# Designing an antibody against a YCII-related protein

The target is a YCII-related domain-containing protein from Pseudomonadota, possibly a single domain of it. The binder is an antibody Fv, numbered sequentially along each chain.

Target: MFVVSMAMTGQMDKAKAHMAGHNAWVKQGVDDGVFVLVGNLKPGPGGCLFAVNVDREALDARIATDPFVSEGIVAVEVTETVIHTADKNLQFLEGK

Starting design: VH: QVQLQESGPGLVKPSETLSVTCTVSGGSVTDPEYSLGWIRQPPGKGLEWIGSILYKRFTFYNPSLKSRVTISVDTSKNQFSLKLSSVTAADTAVYYCARAYTEYFLYPDPETLQQFDHWGQGTLVTVSS VL: DIQMTQSPSTLSASVGDSVTITCRASQSVSNSVAWYQQKPGKAPKLLIYKASSLQSGVPSRFSGSGSGTEFTLTISSLQPDDFATYYCQQSYLFEVTFGQGTKLEIK

In silico complex, binder last:
């Protein structure tokens, strides 16, 4: 599993212009079964994505197609983890 | 309980830089859940937002003032300050500092909240020769 | 720039009346709207946030509604303390714009 942190860099005019493209990119990742959780950073502004069913190279290639990444609107940090223990309803994540 | 207090020069000459400082007590200028803002009110007129700072993240300015405004934080004094350059008589106003609980949601839909829940008492700054 | 247009500019009413103040945004601001009360010589006071949420310590006769571009502040059963100037405020994507204000006067 990869934890993808997307902290906004303060380019607000570009963020306004590319919001629809970014949201479509997130939706595609969810529909493809790659993003299993999508959340907001706290404190913000920014988002956090939990990715499975990809290797690091495939994930990096996917991230590069996000308009927020290509326009420099977010700073991306990727952390790899392996899920040891999950809640009863999330046991499908164990070992991912 | 959070309290804000403005201090400023009272009188500024045209073309000079207006400078006002806000001292925060009962809270921190570095709190990541809050933005620190400046709002002004010309005598007998409405409220105009000048700008807000989210410490160590970024600063937002009113587009009509952006070229003339700087907001800064002094963490050692628990203060934040406004500088407005090249002032004219139109910049005569009561200047308020305020603290806003600030939230940003990117998902499911983009949304920002700035709720100015604590205000200073305001300080009048007059621009006159 | 997002513009916030308040109506009316001045409103006359009596104690016990119910009044409505309207704010229109030049483009959608979702529900990122707050309402403030200001009395002469005083700083504004937050009444409503997130279009319809009542700030702690504010009487329940104040209510807000709306989303997108049309927002209302309603004050039911006006009290003497409610005669003041009211401002709406949007904060969509970190930009903040106030409406021009509505002065609520005793009739």
């Amino acid at each position: 599993m990869f934890v993808v942190s997307m902290a906004m860099t303060g380019q607000m005019d570009k963020a306004k212009a590319h919001m629809a493209g970014h949201n479509a990119w997130v939706k595609q990742g969810v529909d493809d079964g790659v993003f299993v959780l999508v959340g907001n950073l706290k404190p913000g502004p920014g988002g956090c994505l939990f990715a499975v069913n990809v290797d690091r190279e495939a994930l990096d290639a996917r991230i590069a197609t996000d308009p927020f990444v290509s326009e420099g609107i977010v700073a991306v940090e990727v952390t790899e983890t392996v899920i040891h223990t999950a809640d009863k309803n999330l046991q499908f994540l164990e070992g991912k | 309980q959070v309290q804000l207090q403005e201090s400023g020069p009272g009188l500024v000459k045209p073309s000079e830089t207006l400078s006002v400082t806000c001292t925060v007590s009962g809270g921190s200028v570095t709190d990541p859940e809050y933005s620190l803002g400046w709002i002004r009110q010309p005598p007998g007129k409405g409220l105009e937002w000048i700008g807000s700072i989210l410490y160590k993240r970024f600063t937002f300015y009113n587009p009509s003032l952006k070229s003339r405004v700087t907001i800064s934080v002094d963490t050692s004094k628990n203060q934040f300050s406004l500088k407005l350059s090249s002032v004219t008589a139109a910049d005569t106003a009561v200047y308020y500092c305020a603290r806003a609980y600030t939230e940003y949601f990117l998902y499911p839909d983009p949304e920002t909240l700035q709720q100015f829940d604590h205000w200073g008492q305001g300080t009048l700054v007059t621009v006159s020769s | 720039d997002i513009q916030m247009t308040q109506s009316p500019s001045t409103l006359s009413a009596s104690v016990g009346d119910s009044v409505t103040i309207t704010c229109r945004a030049s483009q959608s601001v979702s529900n990122s709207v707050a309402w403030y009360q200001q009395k002469p010589g005083k700083a504004p006071k937050l009444l409503i946030y997130k279009a319809s949420s009542l700030q702690s310590g504010v009487p329940s006769r104040f209510s807000g509604s709306g989303s997108g571009t049309e927002f209302t502040l309603t004050i039911s059963s006006l009290q003497p303390d409610d005669f003041a100037t009211y401002y709406c405020q949007q904060s969509y994507l970190f930009e903040v714009t106030f409406g021009q204000g509505t002065k609520l006067e005793i009739k």

The site spans a helical stretch from target Met12 to Lys27, a strand bearing Val38 and Asn40, the Pro43–Gly44–Pro45 loop and their neighbours. All structures and binding effects here are computed, not measured. Each candidate is made from, and compared with, the best design so far, called the incumbent.

## Candidate 1

Problem: Do heavy L54N and L106F weaken the predicted interaction?

Solution: No, it tightens. In CDR-H3, heavy Leu106 rests against target His22. Phenylalanine keeps that contact and the backbone hydrogen bond to Asn40, and also reaches target Met8, Gly46, Gly47, Phe68 and Val74. The ring probably fills a hydrophobic hollow better. Heavy 54, in CDR-H2, only grazes the target either way, but the pose shifts too, so credit cannot be assigned. Both replacements are carried forward.

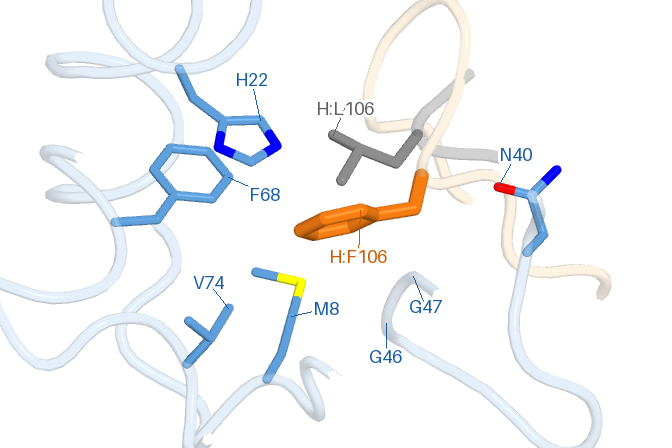
Heavy L106F is shown with target Met8, His22, Asn40 and Phe68, with the old side chain gray, the new one orange and target residues blue. In every panel, a dashed line is a polar contact in that particular model; the text counts only contacts that most of the models share.

## Candidate 2

Problem: Tighter or looser predicted binding after heavy P108K and E111Y?

Solution: Tighter. Both lie in CDR-H3. Heavy Glu111 has no lasting contact, whereas tyrosine lies against target Met19 and hydrogen-bonds to Asn23. Heavy Pro108 only brushes Asn23, while Lys108 bonds to it through the backbone. Some neighbouring contacts are lost, including heavy Tyr107's backbone bond to target Asn40, but the better grip on the helix seems to outweigh them. Both replacements stay.

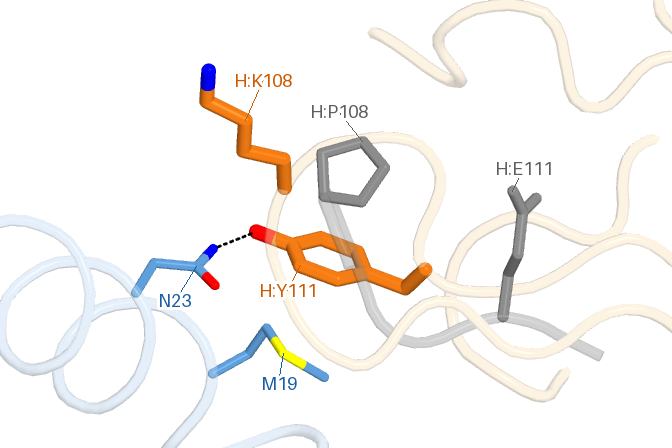
Heavy E111Y and P108K are shown with target Met19 and Asn23.

## Candidate 3

Problem: Is a candidate with heavy Y55K, F58L, Y104R and F105Y worth ordering?

Solution: No, predicted binding drops sharply. In the incumbent, heavy Tyr55, Phe58 and Tyr104 surround the target's Pro43–Pro45 loop, while Phe105 skims Asn40. Flat rings suit exposed proline and glycine, and flexible, charged chains are probably poor substitutes. The candidate cannot be placed reliably, so its own contacts are unknown.

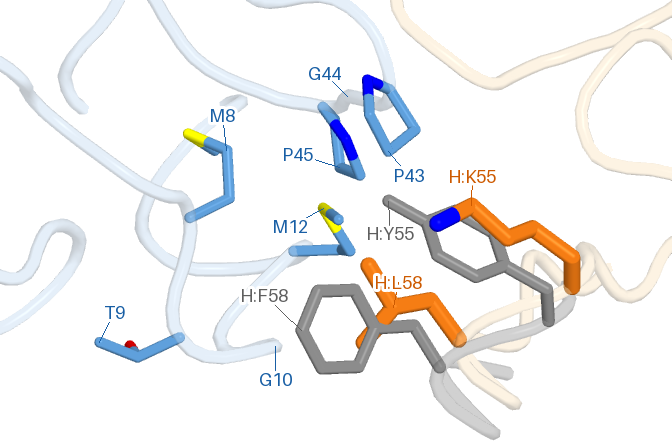
Heavy F58L and Y55K are shown with target Met8, Met12 and Pro43–Pro45.

## Candidate 4

Problem: Do heavy Y55F, F58P, F106L and Y111S weaken the predicted interaction?

Solution: Yes, severely, and no dependable pose emerges. Heavy 55 loses the hydroxyl that can bond to target Gly44's backbone. Rings also disappear from heavy 58 beside target Pro45, heavy 106 beside His22 and heavy 111 beside Met19. Any of these losses could contribute.

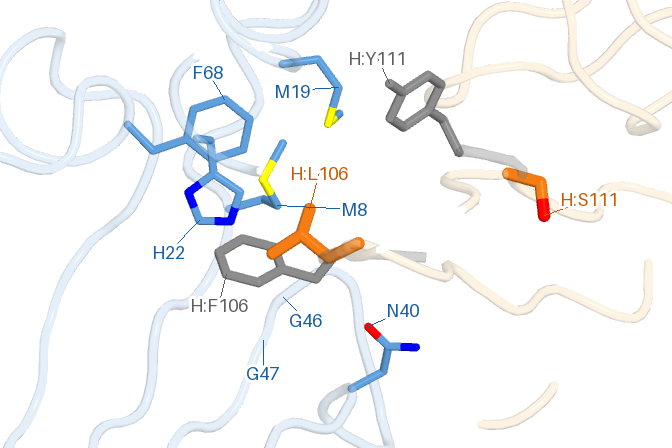
Heavy F106L and Y111S are shown with target Met19, His22, Asn40 and Phe68.

## Candidate 5

Problem: Tighter or looser in the model after heavy P32M and light L93E?

Solution: Looser. In CDR-H1, heavy Met32 touches target Pro43 just as proline does. In CDR-L3, light Leu93 lies against target Lys16, but glutamate settles against Met19 and forms no salt bridge. An unpaired charge or the loss of proline's rigidity could be the cost, though the contacts do not settle it.

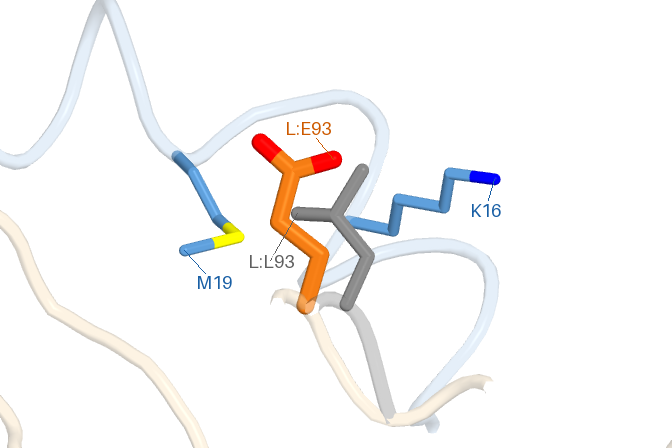
Light L93E is shown with target Lys16 and Met19.

## Candidate 6

Problem: Would a candidate with heavy Y55K and F106V be expected to bind better or worse?

Solution: Far worse, and its placement is uncertain. Heavy 55 gives up the ring that covers target Pro43 and Gly44. Valine at heavy 106 is probably too short to span target Met6, His22 and Phe68 as phenylalanine does.

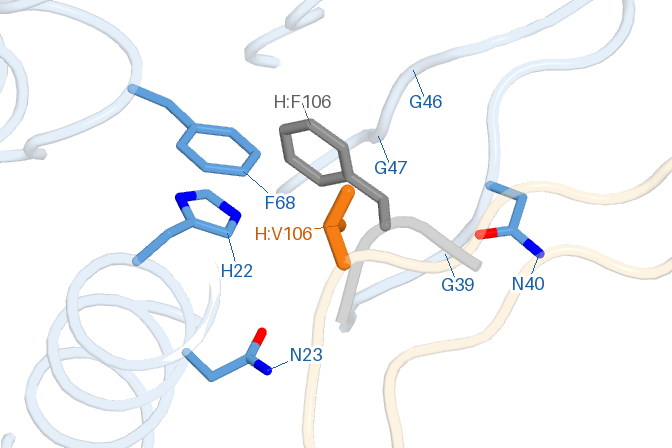
Heavy F106V is shown with target His22, Asn40, Gly46, Gly47 and Phe68.

## Candidate 7

Problem: Do heavy F58S and Y104R weaken the predicted interaction?

Solution: Yes, greatly, and the model finds no convincing arrangement. Heavy Phe58 and Tyr104 both meet target Pro45, with Phe58 also covering Met8 through Gly10 and Met12. A small polar serine and a charged arginine seem ill suited to this largely nonpolar surface.

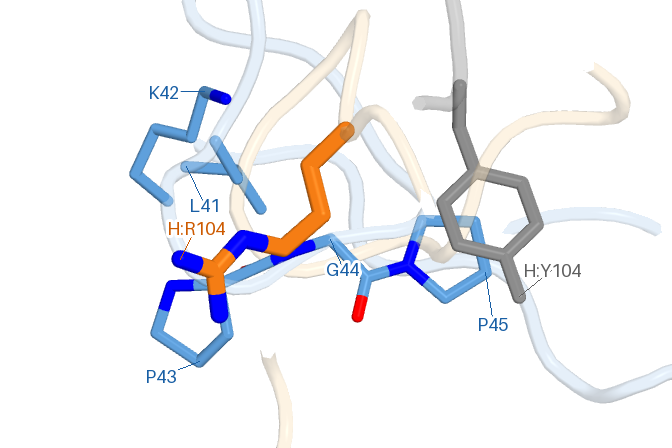
Heavy Y104R, laid onto the earlier design's pose, is shown with target Leu41 through Pro45.

## Candidate 8

Problem: Tighter or looser predicted binding after heavy F58L and F60R?

Solution: Much looser. In CDR-H2, leucine at heavy 58 keeps target Gly10, Met12 and Pro45 but gives up Met8 and Thr9. Arginine at heavy 60 keeps Met12 and adds a salt bridge to Asp13. Elsewhere, heavy Tyr111 loses target Met19 and Asn23. The new charge pair apparently cannot offset the losses.

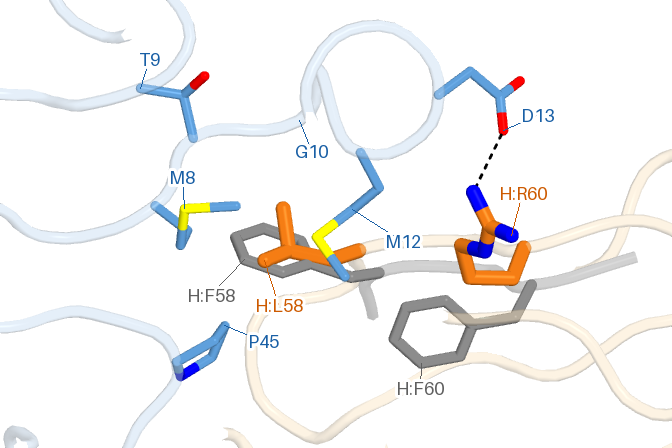
Heavy F58L and F60R are shown with target Met8, Thr9, Met12, Asp13 and Pro45.

## Candidate 9

Problem: Is a candidate with heavy F105Y, Y111L and T112V plus light L93E worth ordering?

Solution: Yes, predicted binding improves. Heavy Leu111 gives up tyrosine's hydrogen bond to target Asn23 but nestles against Ala15 as well as Met19, a good nonpolar match. Light Glu93 stays against target Lys16 and forms the salt bridge it lacks in candidate 5, so its behaviour seems to depend on its surroundings. Heavy Tyr105 still only skims target Asn40, and heavy Val112 newly grazes Met12. No replacement is tested alone, and all four enter the incumbent.

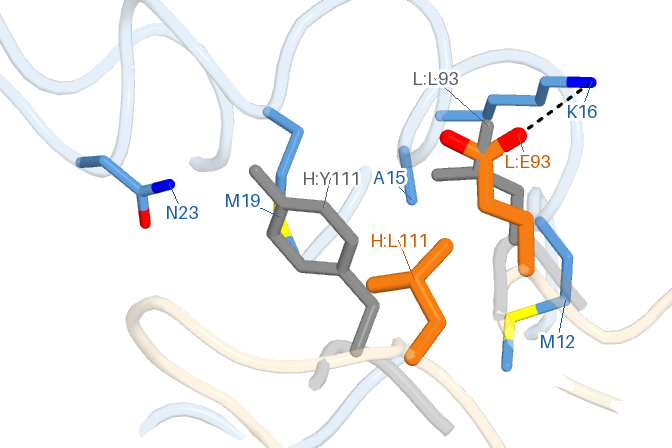
Heavy Y111L and light L93E are shown with target Ala15, Lys16, Met19 and Asn23.

## Candidate 10

Problem: Do heavy F58I and light E95Q weaken the predicted interaction?

Solution: No, it is essentially unaffected. Heavy Ile58 keeps target Gly10 and Pro45, trading Met8 and Thr9 for Met12, while heavy Leu111 picks up Met8. Light Gln95 loses the salt bridge to target Lys16, perhaps tolerably because light Glu93 can pair with that lysine. Neither replacement is kept.

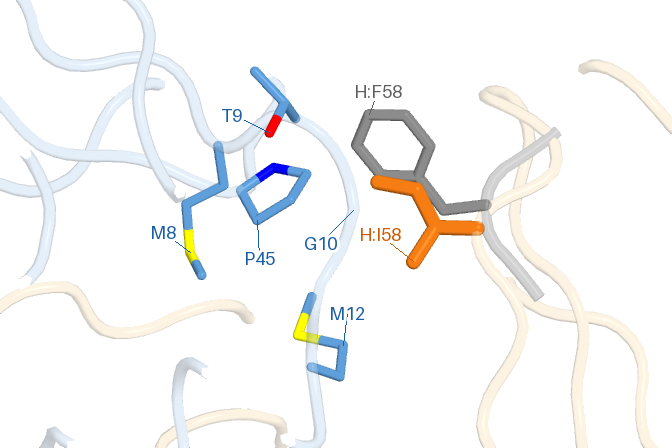
Heavy F58I is shown with target Met8, Thr9, Gly10, Met12 and Pro45.

## Candidate 11

Problem: Tighter or looser in the model after heavy F58M and Y107Q?

Solution: Much looser. Heavy Met58 holds only target Gly10 and Pro45, losing Met8 and Thr9. Heavy Tyr107, in CDR-H3, spans target Asn23, Val26 and Val38, but glutamine reaches only Val26, and heavy Lys108's backbone bond to Asn23 disappears. The broad ring may both cover the valines and steady its loop.

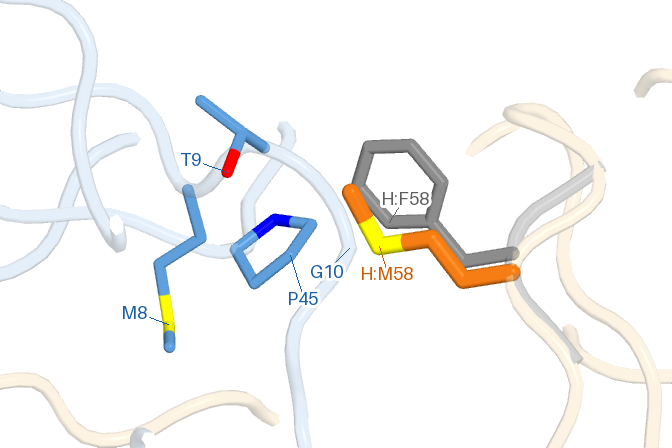
Heavy F58M is shown with target Met8, Thr9, Gly10 and Pro45.

## Candidate 12

Problem: Would a candidate with heavy F60L and Y107S be expected to bind better or worse?

Solution: Worse. Heavy Leu60 preserves the contact with target Met12, but heavy Ser107 keeps only Val26, leaving Asn23 and Val38. Heavy Leu111 also slips off target Ala15. Heavy Tyr104 gains a backbone bond to Asn40, which seems too little to make up for the missing ring.

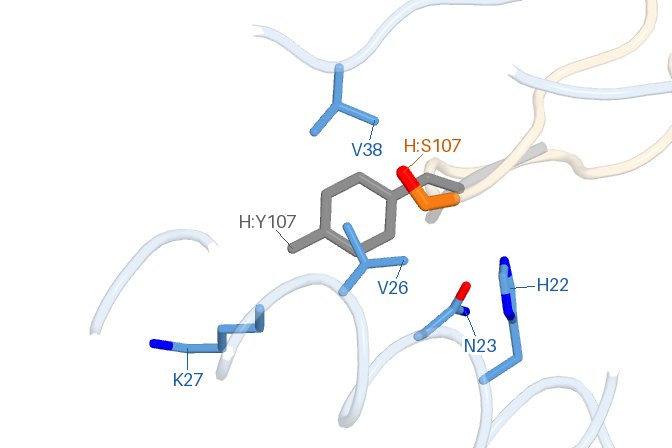
Heavy Y107S is shown with target Asn23, Val26 and Val38.

## Candidate 13

Problem: Do heavy N54D, F58Q, Y104K and L111V weaken the predicted interaction?

Solution: Yes, drastically, leaving no trustworthy pose. Heavy 54, 58 and 104 all border target Pro45 in the incumbent, and all become charged or polar, probably a poor match for proline. Valine also shortens heavy 111, which otherwise reaches target Ala15 and Met19.

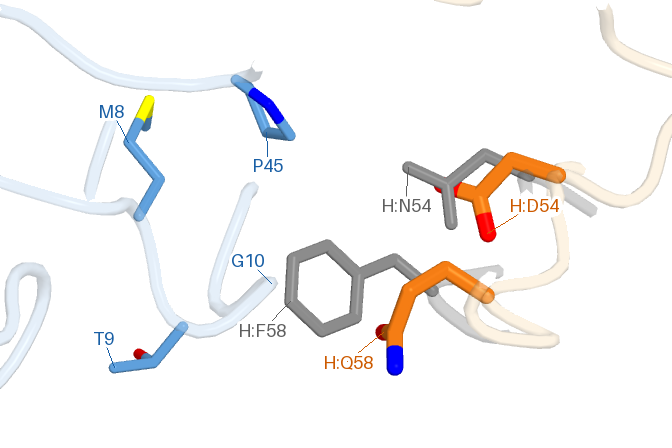
Heavy F58Q and N54D are shown with target Met8, Thr9, Gly10 and Pro45.

## Candidate 14

Problem: Tighter or looser predicted binding after heavy Y105T and Y107M?

Solution: Much looser. Heavy 105 hardly meets target Asn40 before or after. Heavy Met107 retains Val26 but loses Asn23 and Val38, and heavy Leu111 loses Ala15. Hydrophobicity alone seems insufficient at 107, although threonine at 105 might also disturb the loop.

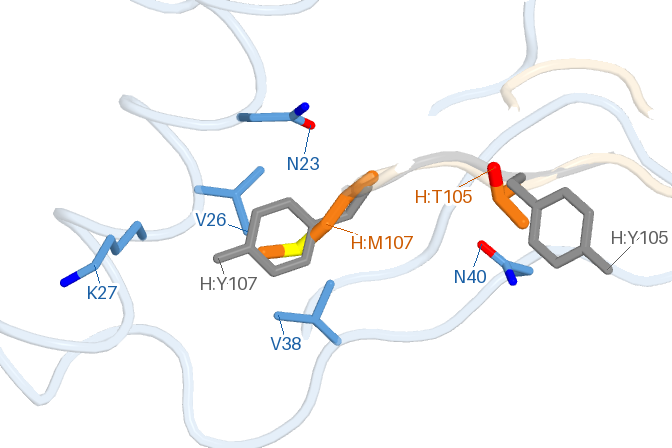
Heavy Y107M and Y105T are shown with target Asn23, Val26, Val38 and Asn40.

## Candidate 15

Problem: Is a candidate with heavy F60Y and Y104W worth ordering?

Solution: No, predicted binding drops. Heavy Tyr60 loses phenylalanine's hold on target Met12, perhaps because the hydroxyl fits poorly. Heavy Trp104 keeps Pro45, trades Gly44 for Met12 and adds a backbone bond to Asn40. Staying aromatic does not guarantee the same fit, and either replacement could be responsible.

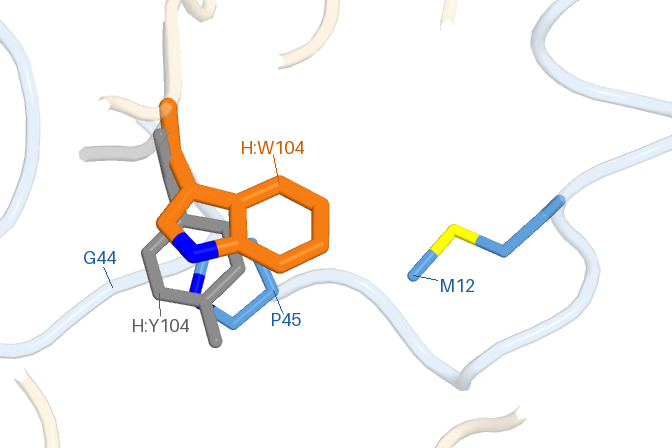
Heavy Y104W is shown with target Met12, Gly44 and Pro45.

## Candidate 16

Problem: Do heavy F106S and Y107T weaken the predicted interaction?

Solution: Yes, by a wide margin. Heavy Ser106 keeps the backbone bonds to target His22 and Asn40 and adds another bond to Asn40, but loses all the ring's packing against Met6, His22, Gly46, Gly47 and Leu49. Heavy Thr107 keeps both target valines but loses Asn23, as does heavy Lys108. Hydrogen bonds seem unable to replace buried nonpolar surface here.

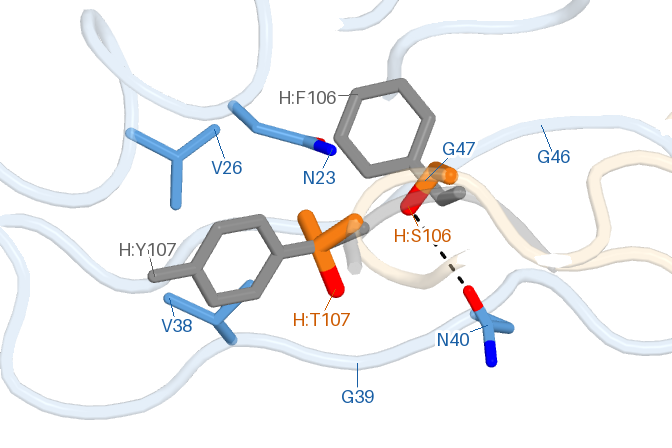
Heavy F106S and Y107T are shown with target Asn23, Val26, Val38, Asn40, Gly46 and Gly47.

## Candidate 17

Problem: Tighter or looser in the model after heavy Y104F and light F94R?

Solution: Much looser. Heavy Phe104 loses target Gly44 but keeps Pro45 and gains Met8, Met12, Gly46 and a backbone bond to Asn40. In CDR-L3, light Arg94 keeps target Met12 and Asp13, forming a salt bridge to the latter, but loses Lys16. These contacts do not explain so large a drop, though a positive charge near Lys16 may be costly.

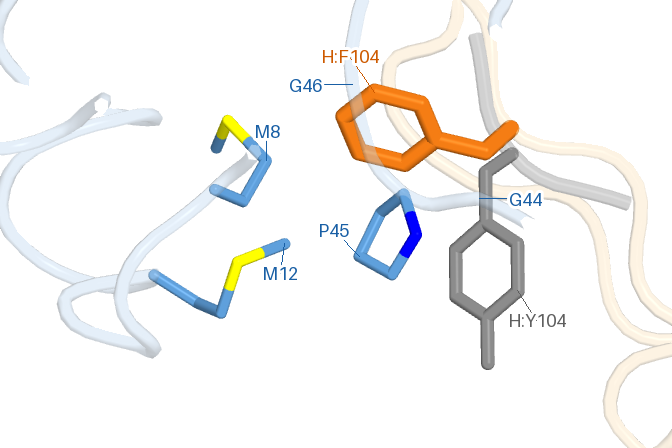
Heavy Y104F is shown with target Met8, Met12, Gly44, Pro45 and Gly46.

## Candidate 18

Problem: Would a candidate with heavy F106L and L111E be expected to bind better or worse?

Solution: Far worse. Both positions return to their starting residues. Heavy Leu106 touches target Met8 and Gly46 and keeps its backbone bond to Asn40, but loses Met6, His22, Gly47 and Leu49. Heavy Glu111 leaves target Ala15 and Met19 altogether. The result supports the joint value of a ring at 106 and nonpolar bulk at 111.

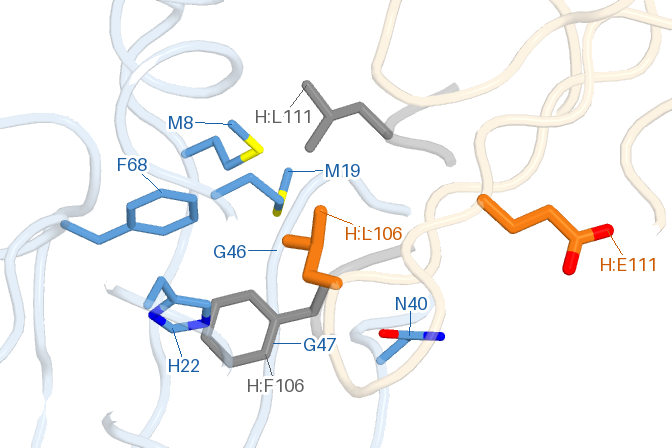
Heavy F106L and L111E are shown with target Met8, Met19, His22, Asn40 and Gly46.

## What this target wants

The best design is candidate 9, which has a confidently modelled interface and is predicted to bind far better than the start. It carries heavy L54N, F105Y, L106F, P108K, E111L and T112V, and light L93E.

Final design: VH: QVQLQESGPGLVKPSETLSVTCTVSGGSVTDPEYSLGWIRQPPGKGLEWIGSINYKRFTFYNPSLKSRVTISVDTSKNQFSLKLSSVTAADTAVYYCARAYTEYYFYKDPLVLQQFDHWGQGTLVTVSS VL: DIQMTQSPSTLSASVGDSVTITCRASQSVSNSVAWYQQKPGKAPKLLIYKASSLQSGVPSRFSGSGSGTEFTLTISSLQPDDFATYYCQQSYEFEVTFGQGTKLEIK

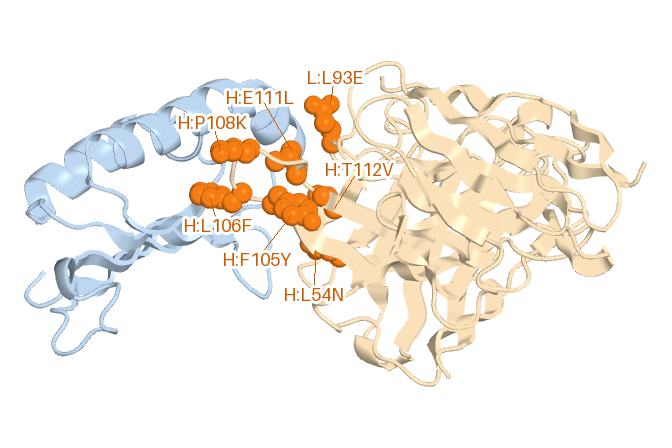
The final complex is shown with the target pale blue, the binder pale orange and side chains that differ from the start as orange spheres.

Because replacements come in groups, preferences at single positions are inferences. In CDR-H3, the predictions favor phenylalanine at heavy 106, buried beside target Met6, His22 and Gly46–Gly47, and tyrosine at heavy 107, across Asn23, Val26 and Val38. Backbone bonds from heavy 106 and 108 reinforce them. Heavy 111 does best with a sizeable nonpolar side chain against target Ala15 and Met19.

Around the target's Pro43–Pro45 loop, the predictions favor tyrosines at heavy 55 and 104 and a hydrophobe at heavy 58, where isoleucine appears able to stand in for phenylalanine. Near target Met12, they favor keeping heavy Phe60 and light Phe94. Target Lys16 suits an acidic partner at light 93 or 95.

The predictions argue against shrinking heavy 106, removing the ring at heavy 107, placing positive charges against the target's proline loop, or trading an aromatic ring for an arginine that pairs with target Asp13.